The surface that this minibinder covers on MraZ, a transcriptional regulator from Bacillota, is assembled from helices, strands and the loops between them. Phenylalanines, methionines and leucines make much of it oily, with polar and charged residues scattered around them.

The target sequence: MLITSFSHGIDAKGRIFIPAKWREELGETVFITQGILGHNNESCLFGMSQASWQAFAGRFSNLPITDTMAQSFRRMLFSTAAECELDKQGRILVPNSLREYAGLQKDAMLVGVDTHFEIWAPEIWSLHKQSMEAEYNKAIERLAQLGI

The starting binder, 76 residues long: SLFSQYLLLVKNFDPEESFLVRAFFSFARRELEKKKKKATSEEEKKKYQDLIEEADVLEVLAQKELEKKRKEKENQ

This is the structural model for those sequences.
Amino acid sequence: MLITSFSHGIDAKGRIFIPAKWREELGETVFITQGILGHNNESCLFGMSQASWQAFAGRFSNLPITDTMAQSFRRMLFSTAAECELDKQGRILVPNSLREYAGLQKDAMLVGVDTHFEIWAPEIWSLHKQSMEAEYNKAIERLAQLGI
Amino acid sequence: SLFSQYLLLVKNFDPEESFLVRAFFSFARRELEKKKKKATSEEEKKKYQDLIEEADVLEVLAQKELEKKRKEKENQ
Repeated sequence: MLITSFSHGIDAKGRIFIPAKWREELGETVFITQGILGHNNESCLFGMSQASWQAFAGRFSNLPITDTMAQSFRRMLFSTAAECELDKQGRILVPNSLREYAGLQKDAMLVGVDTHFEIWAPEIWSLHKQSMEAEYNKAIERLAQLGI
Repeated sequence: SLFSQYLLLVKNFDPEESFLVRAFFSFARRELEKKKKKATSEEEKKKYQDLIEEADVLEVLAQKELEKKRKEKENQ
């Protein structure tokens, strides 16, 4: 189970430490891809073990090709994915294209979410964290509009 | 339509993967915002705004359906 959050520096080559507490569950290889969350569509990276990636990828096998938005979402996730091996020090090299997408520069916030983790630029994470209660309240209002 | 995409996501994702449903609708809103920004007529801008608001509603419905499926799975 991936829990809590950690702040780590990004070295000049783009390497980020994987929290020691997560390494046994994640194993030697993680998959990193483009992520987007929140009402303001904030960019982050999704990370998961190889086993979780395989299970996740299997869920897309039944999607019909005719749905252009779902197809574009699948294309984003799979075409930008990187297979990242942990080095002997427990670091992964995050490709520059993924770092640019997520606005990562000198520091990263790694957030555990049970079966996956997220990598955020610290300033974007702070804004996302502050807005989470507002997003919950907006969701409740939408349900009320639907009579639920 | 976005409703068709909602049905596909609800049917294909495990209840524990609700973050993927959230990510899909965030992605959809971002793509629709890009189209709205490029639109040159008020009619076309309203079309995309209506779709953005539909995505908000559908995301809420999808999350409720996945939570219902989670509770049913826990009771088995």

All the effects described here were computed from predicted structures of the interface, and none was measured. Each mutant was built from the running best, initially the starting binder, and compared with it.

The first mutant combined L8Y and R30W. The binder's Leu8, in helix 1, lay against the target's Leu63, Pro64 and Asp67, while its Arg30, in helix 2, touched Ile36 and Asn41 and hydrogen-bonded to Tyr101. The pair ranked far worse. Tyr8 found the backbone of target Arg59, but Trp30 lost the Tyr101 bond, which may account for part of the drop.

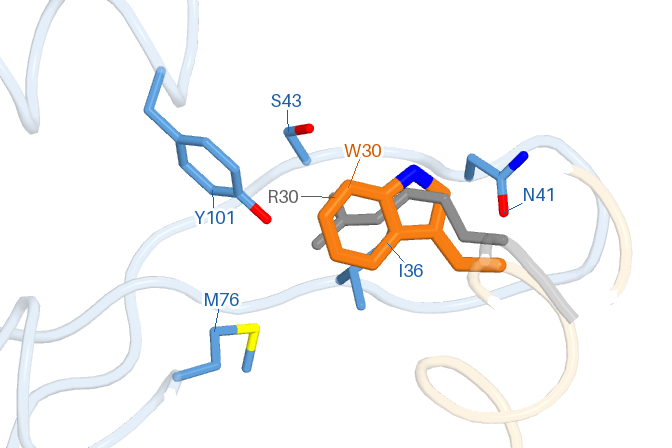
R30W, with the old side chain in gray, the new one in orange, and target residues including Ile36, Asn41 and Tyr101 in blue. Each close-up shows one of several predicted models, with close polar atoms joined by dashes; only those that persist from model to model count as bonds in the text.

D14W and D56S replaced two binder aspartates. Asp14, in a loop, formed a salt bridge with target Arg59, and Asp56, in helix 3, paired with target Arg142 and touched His39. The mutant underperformed in silico. Trp14 found no stable partner and Ser56 only grazed the target, so the charge pairs were apparently given up for little in return.

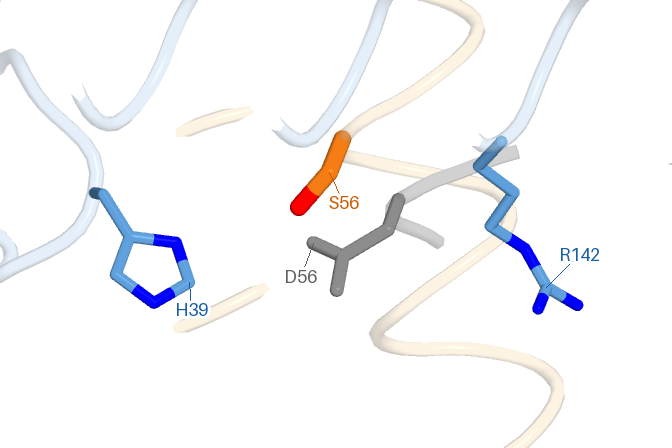
D56S beside the target's His39 and Arg142.

S26N changed a helix 2 serine that rested on the target's Ile36 and Leu37 and hydrogen-bonded to the Gly38 backbone. The result was a predicted loss. Asn26 bonded to the backbones of Ile36 and Leu37 instead, and binder Asp14 lost its salt bridge. The longer side chain may sit less comfortably so close to the target's main chain.

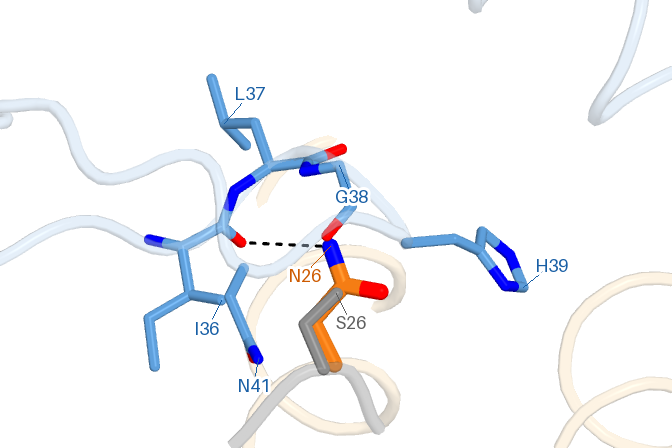
S26N alongside target residues Ile36, Leu37 and Gly38.

Next came F19L and F27W, both in helix 2. Phe19 had contacted the target's Phe46 and His116, and Phe27 its Met69, Ser72, Phe73 and Met76. This mutant was predicted to impair binding severely. It could not be placed reliably on the target, so there were no new contacts to interpret and no way to single out either replacement.

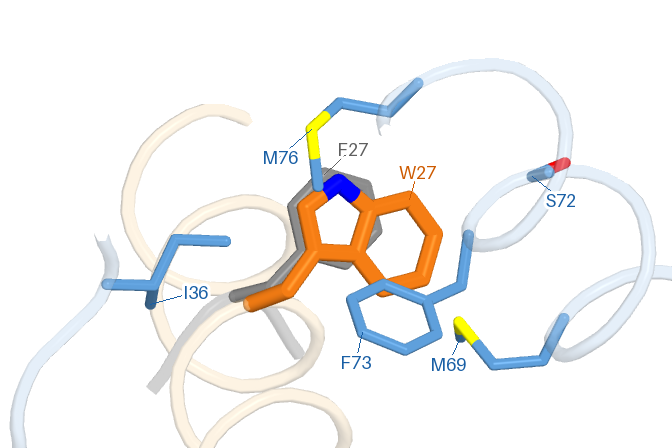
The F27W site, with target Met69, Ser72, Phe73 and Met76.

F24V and A28L shrank one helix 2 side chain and enlarged another. Phe24 had nestled against target Met69, Ala70 and Phe73, with Ala28 also touching Met69. The predicted loss was large, and the binder's position was left uncertain. One guess is that bulk added a helical turn away cannot fill the space vacated by a ring.

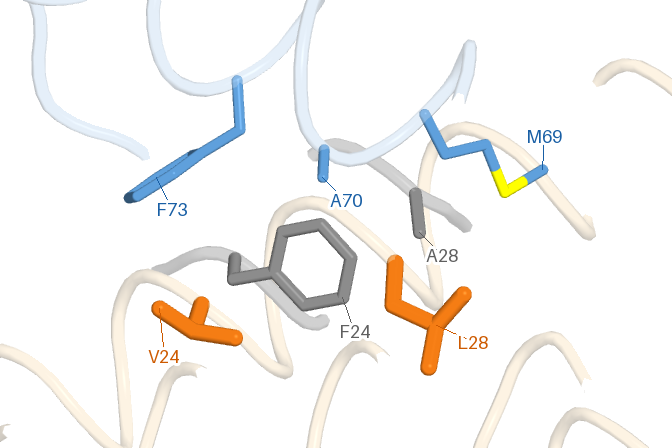
F24V and A28L near the target's Met69, Ala70 and Phe73.

Another mutant, F24L with F27N, replaced both of the binder rings that shared the target's Met69 and Phe73. It ranked worse. Leu24 retained only Phe73, while Asn27 touched that ring and hydrogen-bonded to target Ser72. Neither reached Met69, suggesting that a new polar bond was poor compensation for the lost hydrophobic cover.

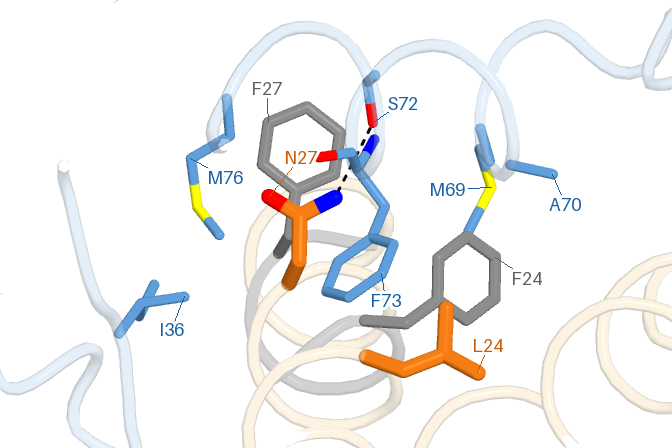
F27N and F24L facing target Met69, Ser72 and Phe73.

F24L was then paired with A23S, which added a hydroxyl to a helix 2 alanine lying against the target's Phe46 and Phe73. The combination was predicted to be deleterious. Ser23 kept those neighbours and bonded to the backbone of target Ile36, but Leu24 again let go of Met69 and Ala70. Either the smaller leucine or a polar group among aromatic rings could have been responsible.

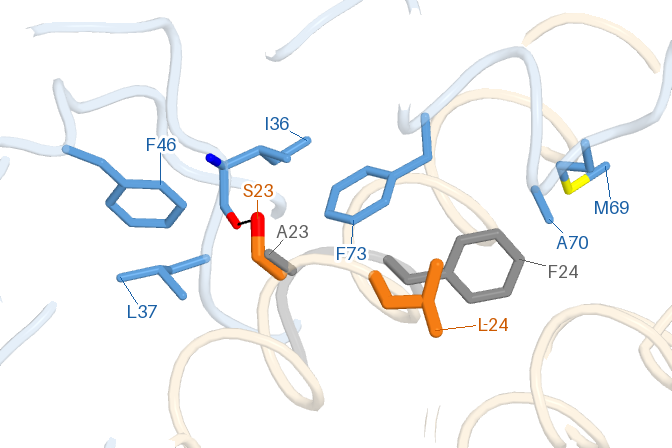
A23S and F24L with the target's Ile36, Phe46, Met69 and Phe73.

F24N made the same ring position polar, while R29E reversed the charge of a helix 2 residue that only skimmed target Gly38, His39 and Asn41. The mutant underperformed by a wide margin in silico. Asn24 touched just Phe73 on the target, and Glu29 remained peripheral. Placing an amide in an oily patch was plausibly costly, although the charge reversal may also have mattered.

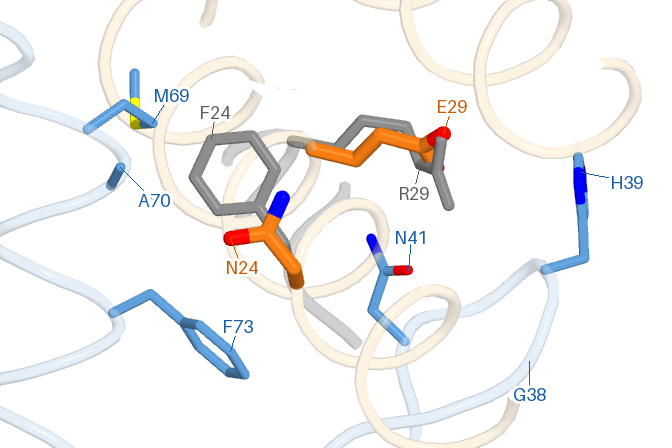
F24N and R29E, with target His39, Asn41, Met69 and Phe73.

S26N returned alongside K64A. The binder's Ser26 held its backbone bond to target Gly38, whereas its Lys64, in helix 3, hardly reached target Leu143. Together the replacements ranked worse. Ala64 had no lasting contact, and Asn26 again bonded to the Ile36 and Leu37 backbones, echoing the single mutant.

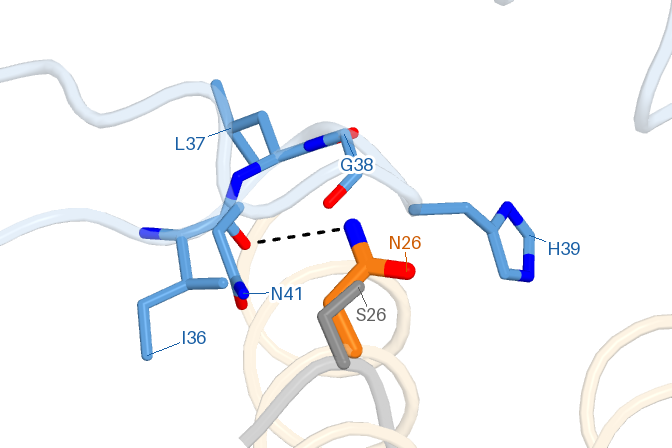
S26N against the target stretch from Ile36 to His39.

L8F put an aromatic ring in place of the helix 1 leucine that touched the target's Leu63, Pro64 and Asp67. It outperformed the starting binder in silico and became the running best. Phe8 lay along target Asn62, Leu63 and Pro64. Elsewhere, the binder's Ser4 bonded to Asp67, and its Gln5 and Leu32 gained contacts with Met69. A broad, flat side chain probably suited this target loop. Tyrosine had been tried here only with R30W, so its own effect remained unknown.

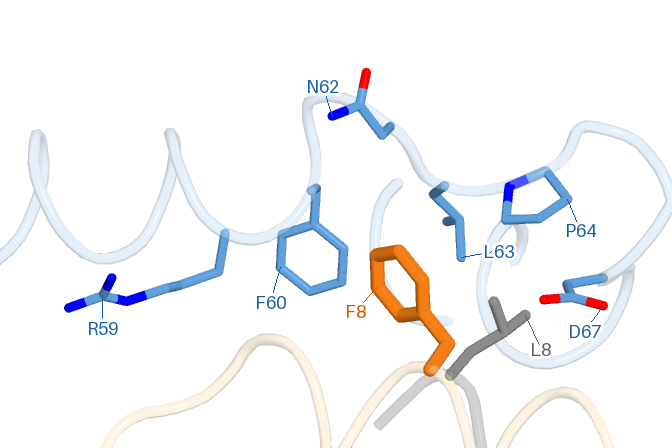
L8F beside the target's Asn62, Leu63 and Pro64.

With Phe8 in place, N12W and A23W introduced two tryptophans. Asn12, in helix 1, had brushed target Arg59, and Ala23 sat against Phe46 and Phe73. A large predicted loss followed. Trp12 engaged target Arg59, Phe60 and Leu63, and Trp23 extended to Thr33, Gly35, Phe56 and Leu77, but the binder's Ser4 and Gln5 lost hydrogen bonds. The extra bulk may have levered the binder out of position even as it added contacts.

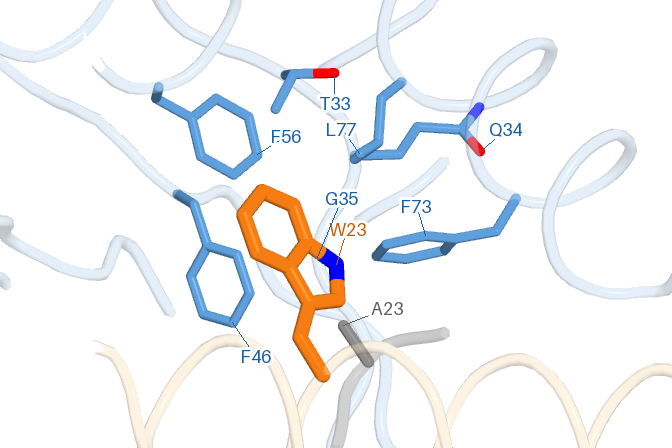
A23W among target residues including Phe46, Phe56, Phe73 and Leu77.

S26N was also tried alone on this running best, where the serine still met target Ile36, Leu37 and Gly38. It was predicted to impair binding. This time Asn26 bonded to the backbone of each, though it no longer nestled against Leu37 and binder Asp56 lost a bond to His39. Losing the Gly38 bond therefore could not be the general explanation, and side-chain size seemed a likelier one.

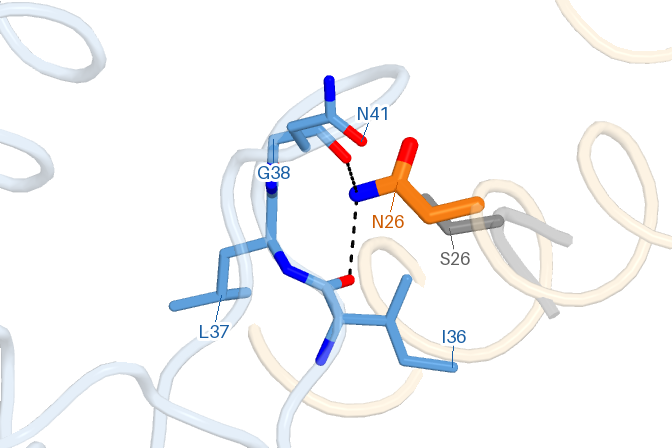
S26N with target Ile36, Leu37, Gly38 and Asn41.

Q5S and L20I came as a pair. Gln5, in helix 1, touched the target's Asp67 and bonded to the backbones of Met69 and Ala70, while Leu20, in helix 2, leaned on target Phe56. The mutant ranked better, and both replacements were carried forward. Ser5 hydrogen-bonded to Asp67 through its side chain and backbone, Ile20 added target Phe73, and Phe8 traded Pro64 for Phe60. A neater polar fit, a snugger hydrophobic one, or both could explain the gain.

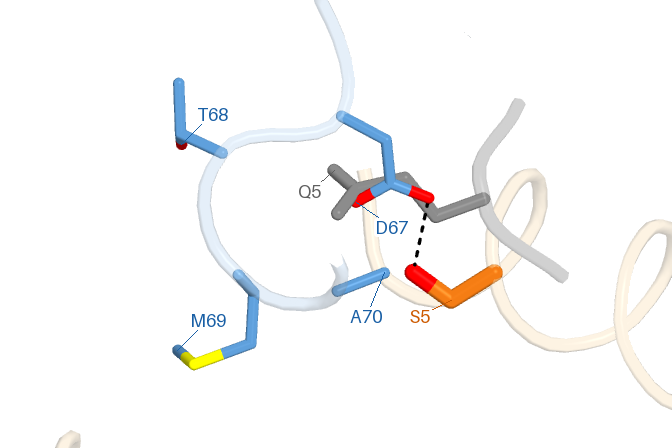
Q5S near the target's Asp67, Met69 and Ala70.

S1A and L32K altered the binder's first residue, which grazed target Asp67, and a helix 2 leucine resting on target Met69. They were predicted to be neutral and were not kept. Ala1 had no consistent partner and Lys32 scarcely met Met69, hinting that the leucine's contact was dispensable.

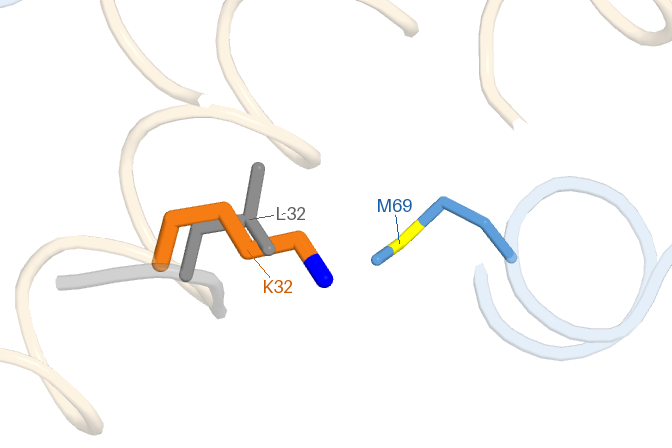
L32K next to target Met69.

S4A removed the hydroxyl from a helix 1 serine that by now only brushed the target's Asp67. The ranking was essentially unchanged, and the running best stood. Ala4 made the same glancing contact, so the hydroxyl was probably contributing little.

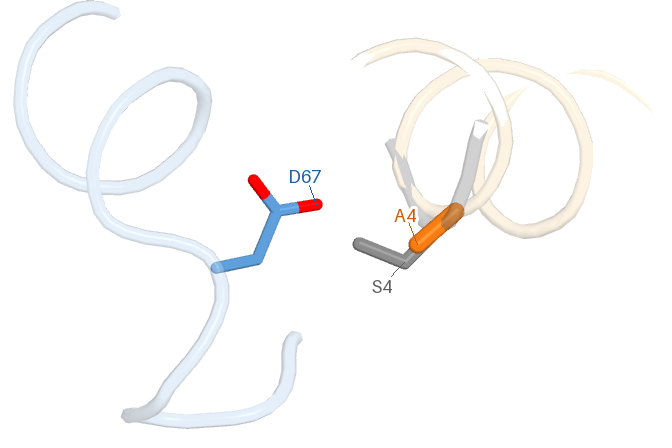
S4A next to target Asp67.

F19Y added a hydroxyl to the binder ring touching target Phe46 and His116, and I20A trimmed its neighbour, which contacted Phe56 and Phe73. This mutant was predicted to be strongly deleterious. Tyr19 exchanged Phe46 for Phe56, while Ala20 fell almost out of reach of its partners. A hollow in the hydrophobic centre was a likely cost, though the tyrosine's share could not be separated.

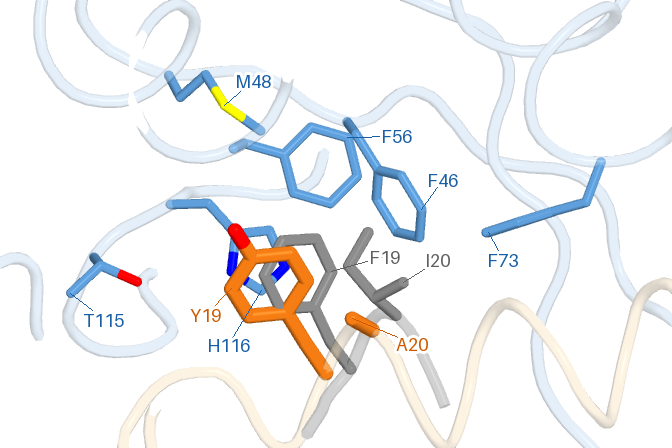
F19Y and I20A amid the target's Phe46, Phe56, Phe73 and His116.

S4H and S5Y enlarged two helix 1 serines, the first only just touching target Asp67 and the second hydrogen-bonded to it. The mutant underperformed in silico. Both new side chains bonded to Asp67, and Tyr5 touched Met69, but the bond from the binder's backbone disappeared and Phe8 slipped off target Phe60. Larger residues may have kept this end of the helix from settling closely.

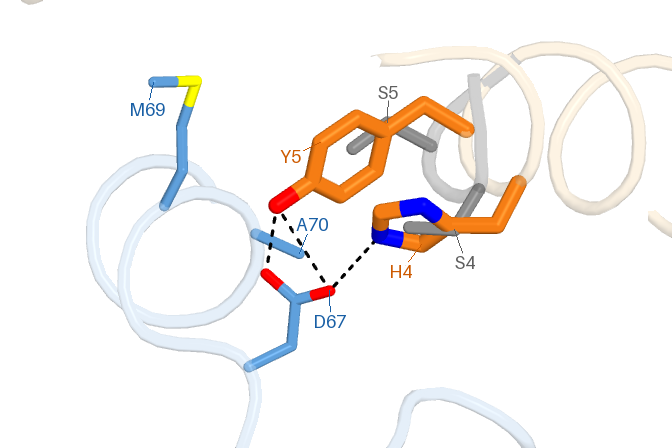
S5Y and S4H with target Asp67, Met69 and Ala70.

L32F swapped the helix 2 leucine on target Met69 for a ring. It ranked about level with the running best and was not carried forward. Phe32 simply kept the Met69 contact, consistent with a tolerant position, as the earlier lysine had suggested.

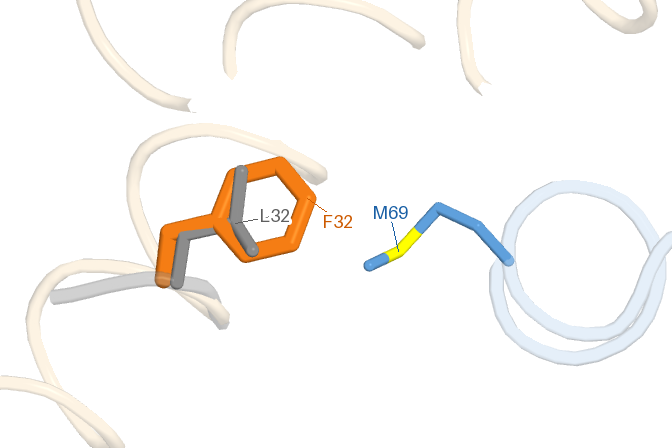
L32F beside the target's Met69.

L9F and E17F introduced two phenylalanines. Leu9, in helix 1, had no regular contact with the target, while Glu17, in the following loop, lay against target Arg59 and formed a salt bridge with it. The pair gave a predicted gain and became the running best. Phe9 reached the target's Phe60, Ala70 and Phe73, Phe17 settled on its Ala55 and Phe56, and Ile20 picked up Phe46. The wider hydrophobic contact apparently outweighed the lost salt bridge, although neither replacement was tested alone.

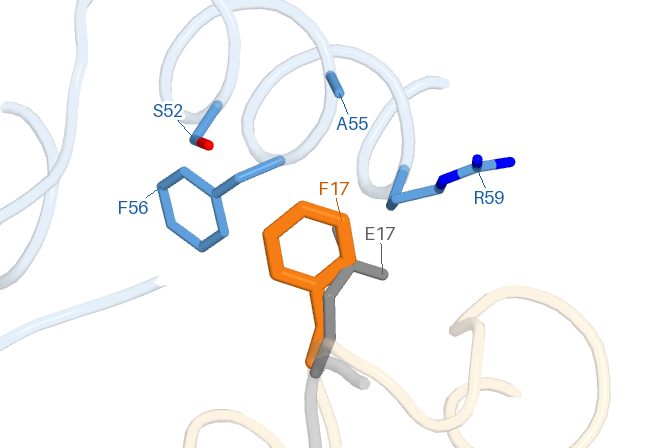
E17F near target Ala55, Phe56 and Arg59.

That mutant was the best design overall. Carrying Q5S, L8F, L9F, E17F and L20I, it ranked far better than the starting binder, and its interface was predicted with confidence.

The final sequence: SLFSSYLFFVKNFDPEFSFIVRAFFSFARRELEKKKKKATSEEEKKKYQDLIEEADVLEVLAQKELEKKRKEKENQ

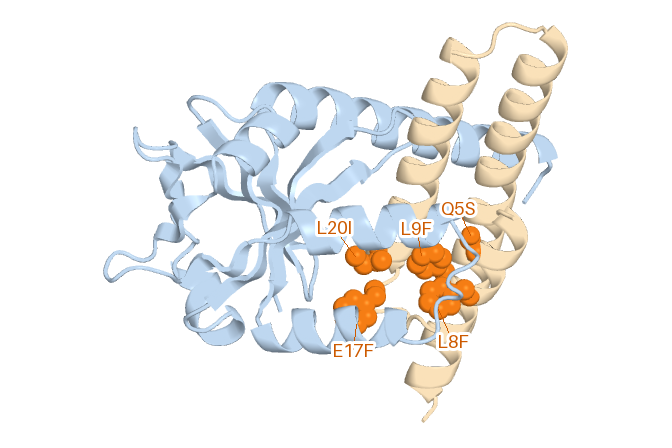
The final complex, with the target in pale blue, the binder in pale orange and the side chains that differ from the start as orange spheres.

Against this face of MraZ, the predictions favor a closely fitted hydrophobic core carried by helix 2. The binder's Phe19, Ile20, Ala23, Phe24 and Phe27 cover the target's Phe46, Phe56, Met69 and Phe73. The preferred pattern is phenylalanine at 19, 24 and 27, a branched hydrophobic residue at 20 and a small one at 23, though the evidence comes from paired replacements. Further rings at binder positions 8, 9 and 17 extend the cover to target Ala55, Phe60 and Leu63, with only Phe8 shown to help on its own.

Around that core, the predictions favor compact polar residues, with Ser5 facing target Asp67 and Ser26 facing the Gly38 backbone. They also support keeping the binder's Asp14 for target Arg59 and its Arg30 for target Tyr101, while binder positions 1, 4 and 32 look forgiving. The changes to avoid are asparagine at 26, smaller or polar residues at 24 and, more tentatively, alanine at 20, tyrosine at 5 or tryptophan at 23, 27 or 30. Extra hydrogen bonds or bulk are not expected to improve binding when they disturb the existing fit.